# Varying a helical minibinder against a blue-light sensor

## The starting design

The starting design was a helical minibinder of 80 residues that laid its first helix across strands and helices of its target, a Mesonia protein of the BLUF family (sensors of blue-light using FAD). All structures and effects on binding described here were computed, not measured.

Target sequence: MRHAICYLSNSNLNFTKEEILKLLIATQEKYEKRNIKGVFLYSERNVFQIIEGETKEVLALWEEKQNDKRHKNIIKIFEEELKTSPFDSYICEYISDDDKFNTEKVNRLHHHLRLLEDKPRNAAEEILKLFLKSR

Starting binder sequence: SEENLRKLFKVKVTAGLYMANSKEELKKAVRQAKKELVKEQGEKAVEKYASDFEDLAEDFVKKKGLDMDLVDELLEVYLQ

Computed backbone of the complex, before any changes:
């Protein structure tokens, strides 16, 4: 049985671009090992994430996130049981102010989100718009 | 920061509206988002973010093709 959790969080720290890129690589490697799929987006000290996989693995990862002191203001957006795996991979993206007009990254995120069922997809797409909106 | 807190409020409202399956669930989501806002930022934040809430409710109602009277209903719940 598969499970998905979508959430936002804030970083306690100002990461450099280099530190963020290392975080993306480490996250992707970790999740591939655990057969976790979905999305990781870092922008302006905010993290938007969907984790999808085998129920026990997703719940264990969710608990790990709740204990991670490097992040705060963790907000669960939705949680769903799934009959099938909608995602085929885990996508990590970093979008900075300099990259905010990079339509290829944004299009790849939207394309990946289209694999979700209608209700969670609509919620995630609208939240992504808010997440990428400039100050 | 204030901008970041405002964005988090908007995300909570958006998540509640789009994940709801009925008008009753919509109203419940609005009450919950207001309750959390008051807990985190105090009673004065309700009026401070009322325009943001109305904009989000209008966008939701328009996107779902629902009756625009629902915007007023949800705003009433938010301001209660």
């Amino acid at each position: 049985m598969r499970h998905a959790i979508c959430y936002l969080s804030n970083s306690n720290l100002n990461f450099t671009k280099e530190e963020i890129l290392k975080l993306l690589i480490a996250t992707q490697e970790k999740y591939e090992k655990r057969n976790i799929k979905g999305v990781f987006l870092y922008s302006e000290r905010n993290v938007f994430q969907i984790i999808e996989g085998e129920t026990k693995e997703v719940l264990a990862l969710w608990e790990e996130k709740q204990n991670d002191k490097r992040h705060k203001n963790i907000i669960k957006i939705f949680e769903e049981e799934l009959k099938t795996s909608p995602f085929d991979s885990y996508i990590c993206e970093y979008i900075s102010d300099d990259d905010k007009f990079n339509t290829e990254k944004v299009n790849r995120l939207h394309h990946h989100l289209r694999l979700l069922e209608d209700k969670p997809r609509n919620a995630a797409e609208e939240i992504l718009k808010l997440f990428l909106k400039s100050r | 920061s204030e901008e970041n807190l405002r964005k988090l409020f908007k995300v909570k409202v958006t998540a509640g509206l789009y994940m709801a399956n009925s008008k009753e669930e919509l109203k419940k989501a609005v009450r919950q988002a207001k309750k959390e806002l008051v807990k985190e930022q105090g009673e004065k934040a309700v009026e401070k973010y009322a325009s943001d809430f109305e904009d989000l409710a209008e966008d939701f109602v328009k996107k779902k093709g629902l009756d625009m009277d629902l915007v007023d209903e949800l705003l009433e719940v938010y301001l209660q």

Along the binder's first helix, Leu8 and Lys12 rested on target Ile75, and Ala15 on target Ile77. Binder Lys10, Thr14 and Tyr18 faced the helical stretch from target Asn122 to Leu130, while binder Val11 and Met19 touched both strand and helix residues. Binder Asn4 and Asn21 formed hydrogen bonds with target Asn46 and Lys119, respectively, and Lys63, in the binder's third helix, made a salt bridge with target Glu126.

Each mutant carried one change to the binder and was compared with the current lead, the best design up to that point.

## Thr14 to Asn

Thr14, in the first helix, lay against target Glu126, Ile127 and Leu130. With Asn in its place, predicted affinity decreased sharply, and the starting design remained the lead. The mutant could not be placed reliably on the target. Asn lacks the methyl group of Thr, so its polar amide was probably a poor partner for the two aliphatic target residues.

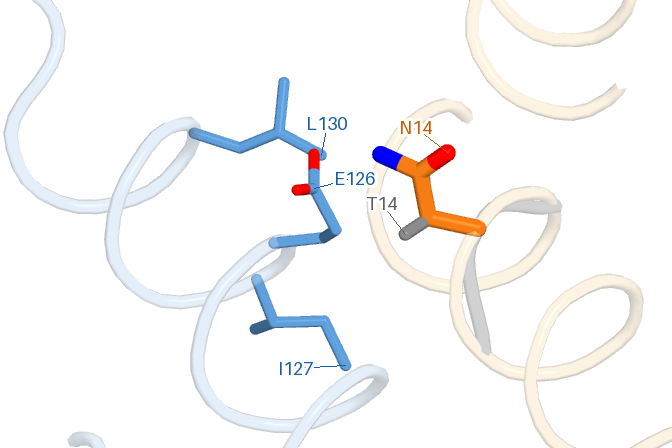
Thr14 to Asn, laid onto the earlier design's pose, with the old side chain in gray, the new one in orange, and target Glu126, Ile127 and Leu130 in blue. Here and below, any dashes link polar atoms that lie close in one sampled model; the discussion ignores those that don't recur across predictions.

## Tyr18 to Arg

One helical turn along, Tyr18 covered target Asn122, Ala123 and Glu126. The change to Arg was predicted to be severely damaging, and no dependable binding mode emerged. Although Arg could in principle pair with the glutamate, a flexible, charged chain apparently could not replace a broad ring lying over the small alanine.

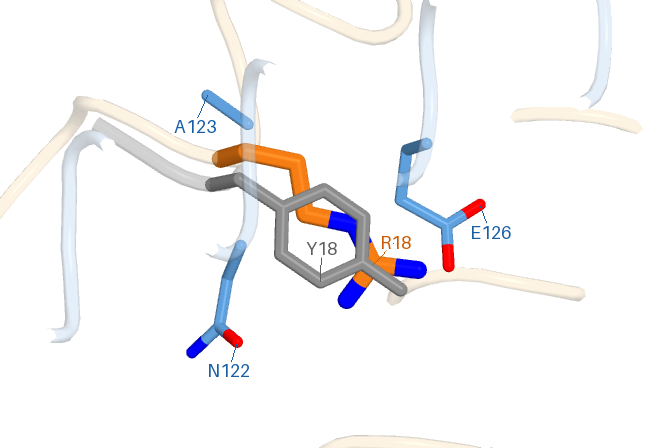
Tyr18 to Arg beside target Asn122, Ala123 and Glu126.

## Lys12 to Arg

Lys12 leaned from the first helix onto Ile75 in a target strand. Predicted affinity increased when it became Arg, and this mutant became the current lead. Arg12 still touched Ile75, while binder Thr14 lost its contact with target Leu130. Arg keeps the positive charge and ends in a flat group that may pack better, but the contacts alone did not explain the gain.

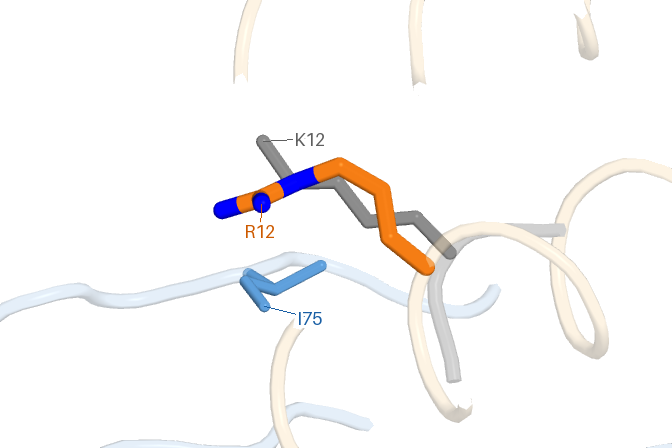
Lys12 to Arg next to target Ile75.

## Phe60 to Ala

Phe60 sat in the third helix and made no lasting contact with the target. Trimming it to Ala caused the modelled interface to deteriorate. Ala60 did not engage the target either, which suggests an indirect effect: the ring may have supported the binder's own fold.

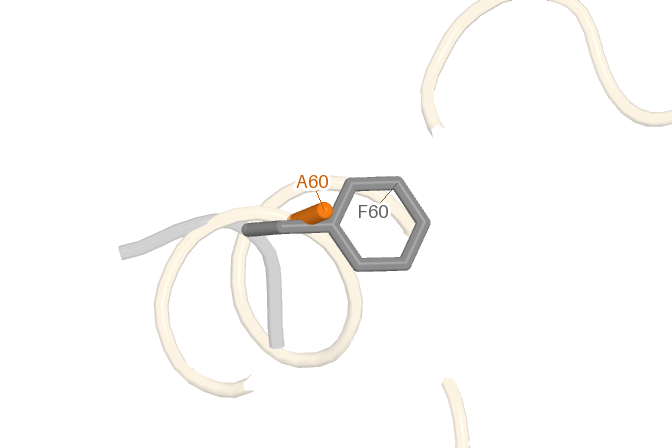
Phe60 to Ala, with no target residue near enough to be drawn.

## Ala15 to Ile

The methyl group of Ala15, in the first helix, met target Ile77. Substituting Ile produced a large decrease in predicted affinity and left the binder's position uncertain. Two isoleucines are chemically compatible, so the likelier difficulty was a lack of room for a branched side chain.

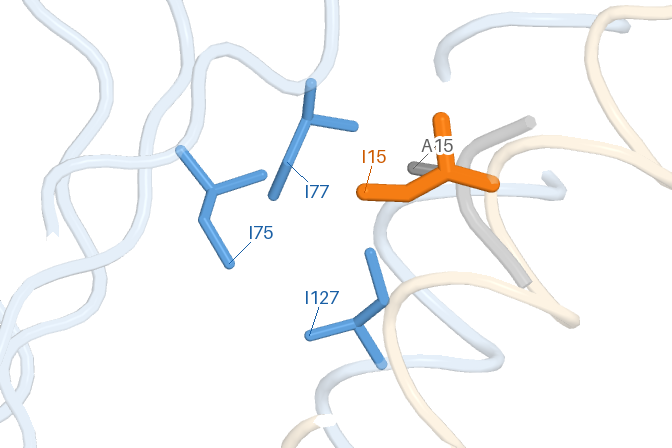
Ala15 to Ile among target Ile75, Ile77 and Ile127.

## Met19 to Trp

At the end of the first helix, Met19 reached target Phe78, Lys119 and Ala123. The modelled interface deteriorated greatly with Trp, and no convincing complex was obtained. Met can bend to follow a surface, whereas the large, rigid indole probably could not fit between strand and helix.

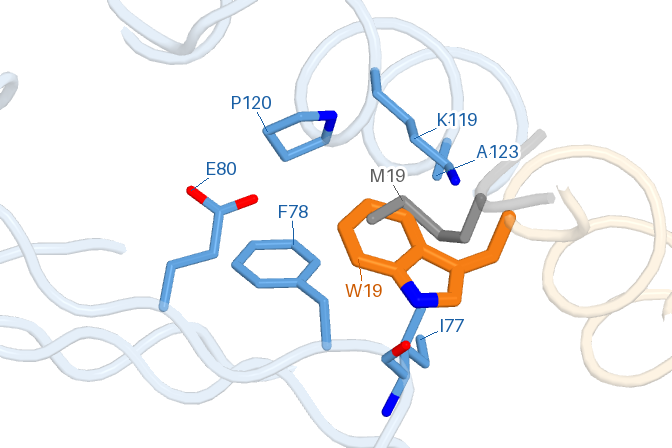
Met19 to Trp with nearby target residues, including Phe78, Lys119 and Ala123.

## Asn4 to Gln

In the current lead, Asn4, near the start of the first helix, only grazed target Asn10, Glu44, Arg45 and Asn46. Gln was predicted to be tolerated, with no clear benefit, and was not carried forward. It brushed the same residues except Arg45. At such a loosely engaged position, lengthening the amide side chain by one carbon seemed to matter little.

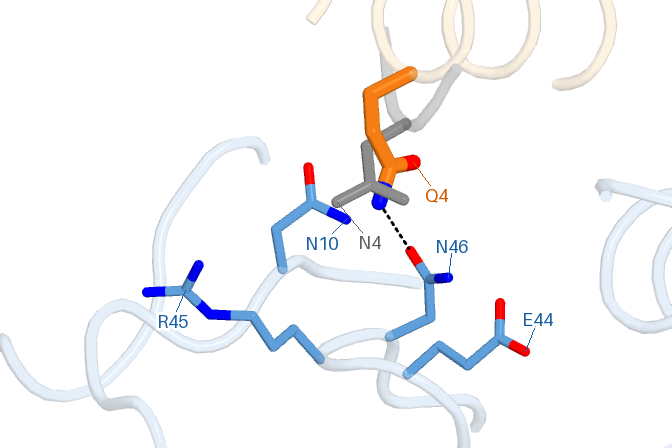
Asn4 to Gln near target Asn10, Glu44, Arg45 and Asn46.

## Thr14 to Lys

Thr14 now rested mainly on target Glu126. When it was changed to Lys, predicted affinity decreased steeply. No trustworthy bound arrangement was found, and so there was no evidence of a salt bridge. As with Asn, a strongly polar group may have been ill suited to the neighboring target Ile127 and Leu130.

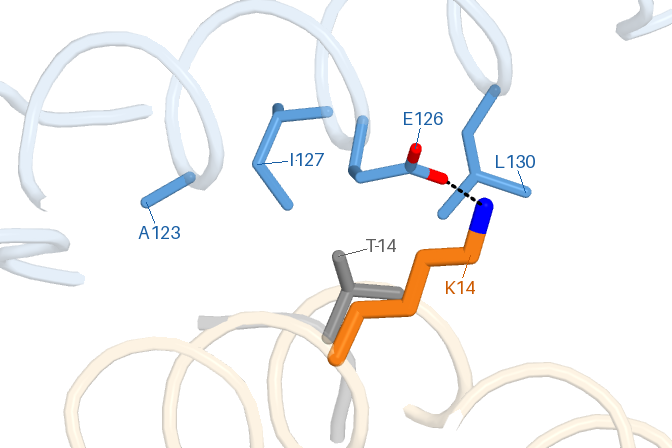
Thr14 to Lys facing target Ala123, Glu126, Ile127 and Leu130.

## Ala15 to Phe

This mutant put an aromatic ring where Ala15 touched target Ile77. The change was predicted to be highly damaging, and the binder had no well-defined placement. The result echoed that of Ile and suggested that extra bulk held the helix away from the target.

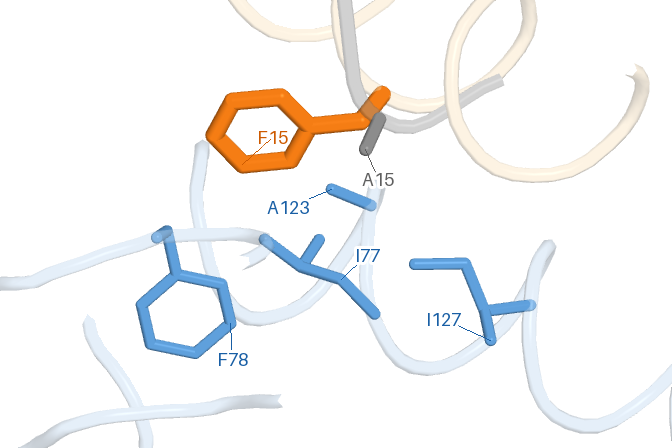
Ala15 to Phe amid target Ile77, Phe78, Ala123 and Ile127.

## Met19 to Asp

Met19, in contact with target Phe78, Lys119 and Ala123, was exchanged for the short, acidic Asp. Predicted affinity decreased. Asp19 made a backbone hydrogen bond with Lys119 but kept none of the methionine's packing, and the new bond probably did not repay the loss of nonpolar contact.

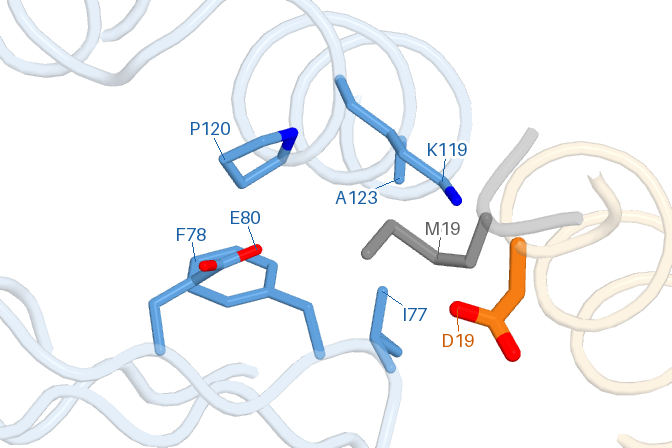
Met19 to Asp in the region of target Phe78, Glu80, Lys119 and Ala123.

## Met19 to Tyr

Tyr was next placed where Met19 spanned target Phe78, Lys119 and Ala123. A severe deterioration of the modelled interface followed, with no reliable geometry for the complex. Both Tyr and Trp fared worse than Asp, which suggests that overfilling this site cost more than leaving it partly empty.

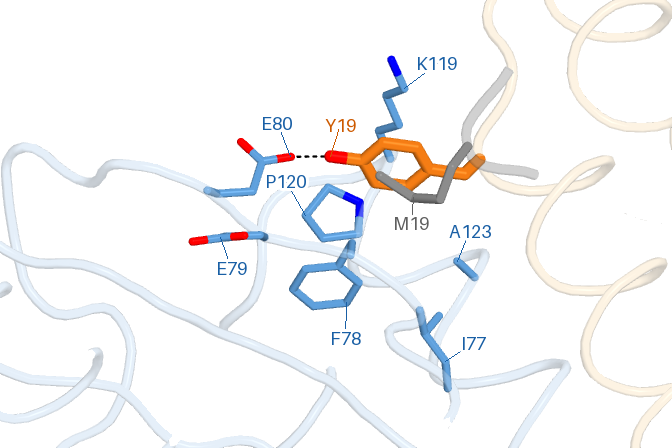
Met19 to Tyr alongside target Ile77 through Glu80, Lys119, Pro120 and Ala123.

## Ala15 to Met

Ala15, the partner of target Ile77, was changed to the long, unbranched Met. Predicted affinity decreased greatly, and the mode of binding was unresolved. Branched, aromatic and flexible replacements had now given the same outcome, pointing to size as the probable constraint.

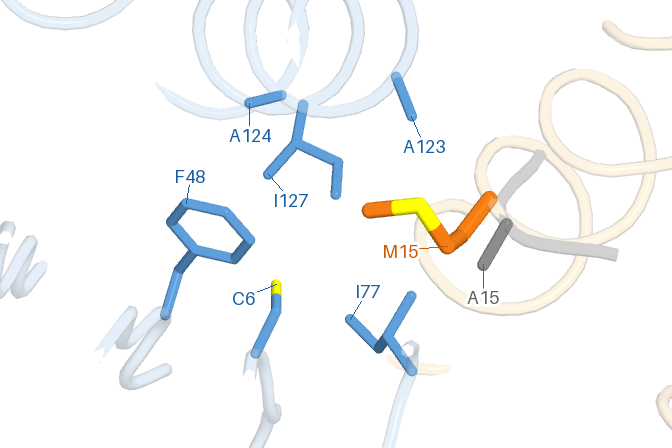
Ala15 to Met with target Cys6, Phe48, Ile77, Ala123, Ala124 and Ile127.

## Met19 to Ile

Ile offered a hydrophobic side chain of similar volume where Met19 met target Phe78, Lys119 and Ala123. It was predicted to be strongly damaging. Ile19 kept Phe78 and Ala123 but traded Lys119 for target Ile77. Elsewhere, binder Val11 and Asn21 gained packing against target Leu130 and Lys119, respectively, while binder Leu8 lost hold of target Asn73 and Ile75. Branching next to the backbone may have shifted the whole helix, so that a seemingly conservative change disturbed contacts several turns away.

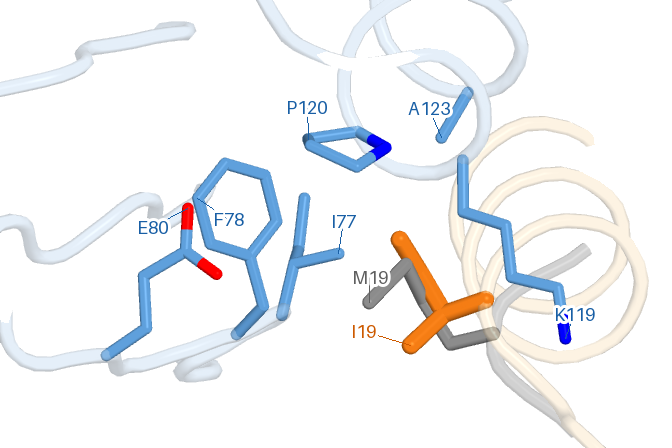
Met19 to Ile with its target neighbors, including Ile77, Phe78, Lys119 and Ala123.

## Lys10 to Val

Lys10, in the first helix, lay along target Leu130. With Val there, the modelled interface deteriorated. Val10 still touched Leu130, and binder Met19 even gained a contact with target Pro120, so the contacts gave no clear explanation. The lower helix-forming tendency of Val is one possibility.

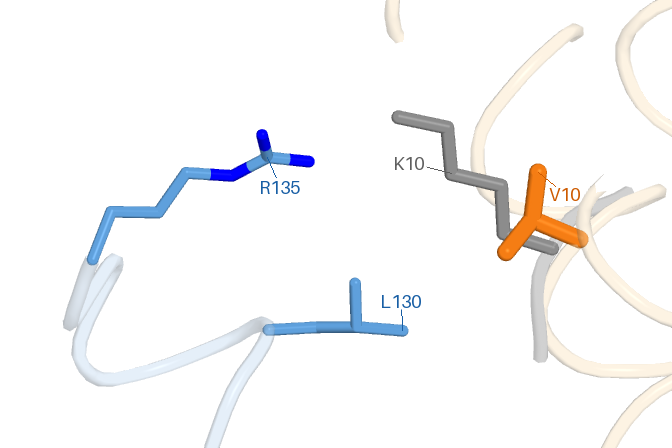
Lys10 to Val near target Leu130 and Arg135.

## Val11 to Phe

From the middle of the first helix, Val11 contacted target Leu8 and Ile127. Predicted affinity was essentially unchanged with Phe, and the current lead kept Val. The ring retained both partners and also reached target Leu130 and Phe131, while binder Thr14 regained Leu130. There appeared to be room for an aromatic group, although added contact did not in itself bring an advantage.

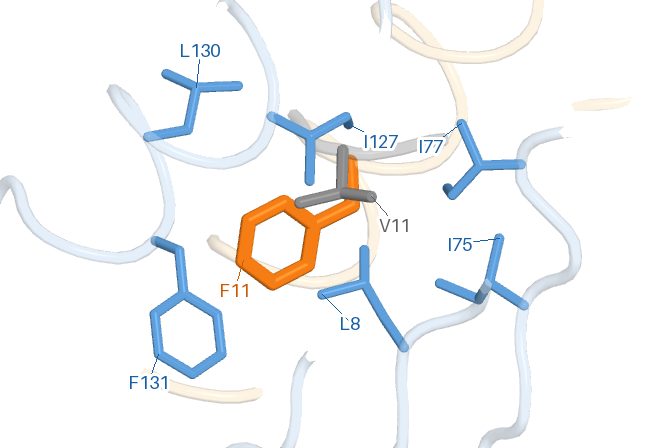
Val11 to Phe among target Leu8, Ile75, Ile77, Ile127, Leu130 and Phe131.

## Val11 to Lys

The same Val11, against target Leu8 and Ile127, was then changed to Lys. The modelled interface deteriorated drastically, and the binder found no credible seat on the target. Burying a charged amine among hydrophobic side chains would strip it of water with little in return, a likely cause of the loss.

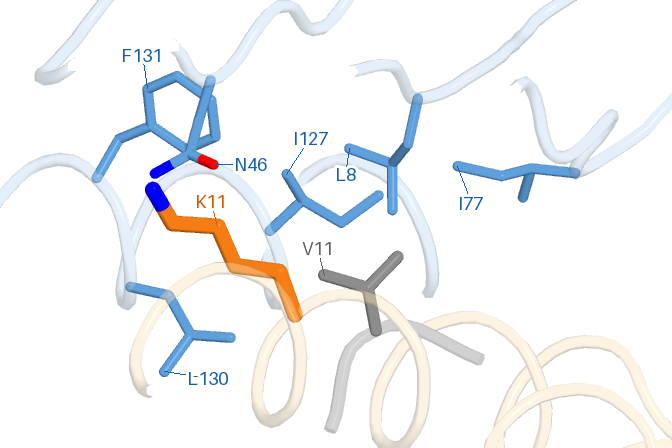
Val11 to Lys with target Leu8, Asn46, Ile77, Ile127, Leu130 and Phe131.

## Val11 to Tyr

This change placed a phenol ring where Val11 touched target Leu8 and Ile127. It was predicted to be highly advantageous, and the mutant, which also carried Arg12, became the current lead. Tyr11 contacted target Leu8, Ile127, Leu130 and Phe131, as Phe had, and extended to Ile75. Binder Asn4 also gained a hydrogen bond to target Asn10.

Because Phe had been neutral, the benefit presumably depended on the hydroxyl group. No hydrogen bond from that group to the target was identified, but it may have altered how the ring, and with it the helix, settled.

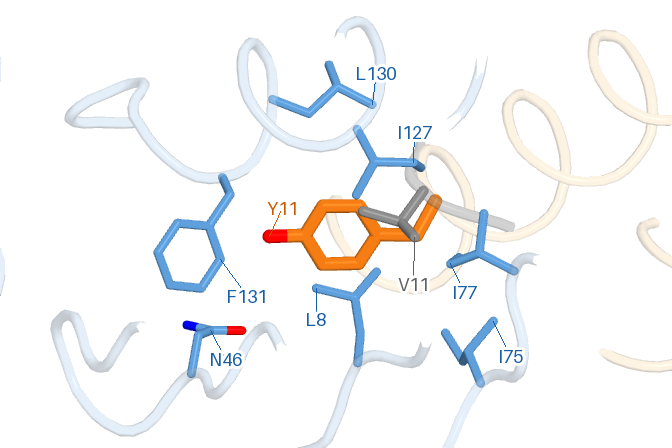
Val11 to Tyr surrounded by target Leu8, Asn46, Ile75, Ile77, Ile127, Leu130 and Phe131.

## Lys7 to Phe

Lys7, early in the first helix, donated a hydrogen bond to the backbone of target Lys133. Changing it to Phe decreased predicted affinity. The ring lay against target Leu130, Lys133 and Ser134, but the backbone bond disappeared, as did the bond between binder Asn4 and target Asn10. The new packing was apparently worth less than these polar links.

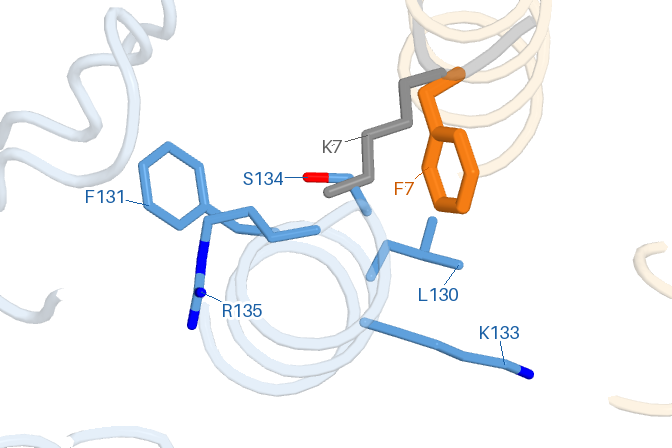
Lys7 to Phe beside target Leu130, Phe131, Lys133, Ser134 and Arg135.

## Asn21 to Leu

In the loop after the first helix, Asn21 formed a hydrogen bond with target Lys119. Leu at this position was predicted to be very damaging. It touched Lys119 without the hydrogen bond, and binder Tyr11 lost contact with target Ile75. The amide may have fixed the end of the helix in place, or Asn may have allowed a loop conformation less accessible to Leu.

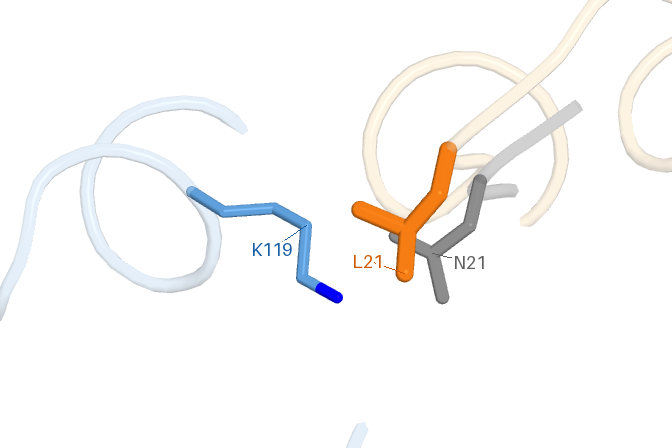
Asn21 to Leu next to target Lys119.

## The final design: Val11 to Tyr with Lys12 to Arg

The best design overall combined Tyr11 and Arg12, and its predicted affinity was far higher than that of the starting design.

Final binder sequence: SEENLRKLFKYRVTAGLYMANSKEELKKAVRQAKKELVKEQGEKAVEKYASDFEDLAEDFVKKKGLDMDLVDELLEVYLQ

Its interface was modelled with confidence. Binder Tyr11 bridged the target's strand and helix surfaces, and Thr14 once more touched target Glu126, Ile127 and Leu130. Around them, binder Glu3 rested on target Arg135, binder Leu8 lay on target Asn73 and Ile75, and the backbone of binder Ala20 joined Asn21 in hydrogen bonding to target Lys119.

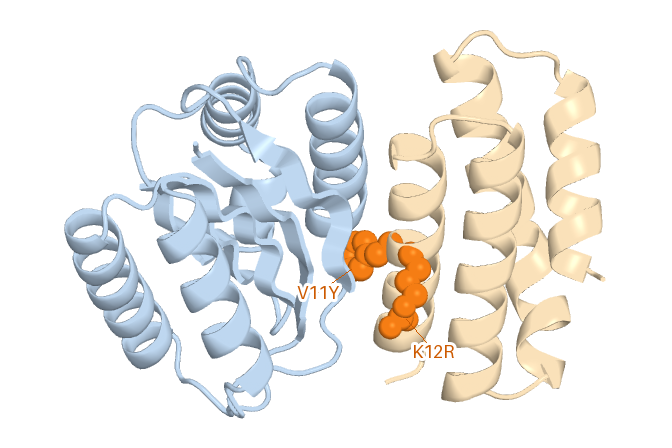
The final complex, with the target in pale blue, the binder in pale orange, and the changed side chains, Tyr11 and Arg12, as orange spheres.

## What this target wants from a binder

The predictions favor a helix whose side chains closely match the space between the target's strands and helices. At binder position 11 they favor Tyr, set among target Leu8, Ile75, Ile127, Leu130 and Phe131, where Phe merely matched Val. Further along, they favor the compact Thr at 14, the small Ala at 15 over target Ile77, the aromatic Tyr at 18 over target Ala123, and the flexible, unbranched Met at 19 beside target Phe78.

Around this core, the predictions favor Arg over Lys at binder position 12 and Lys over Val at 10. They also favor keeping the hydrogen bonds from binder Lys7 to the backbone of target Lys133 and from binder Asn21 to target Lys119. Binder position 4 accepted either amide when tested alongside Val11, and the salt bridge from binder Lys63 to target Glu126 was present in the final design but was never tested.

The binder changes to avoid, on these predictions, are added bulk at 15, aromatic, branched or acidic replacements at 19, Lys at 11, Asn or Lys at 14, Arg at 18, and hydrophobic substitutes at 7 and 21. Binder Phe60 is also best retained, even though it made no lasting contact with the target.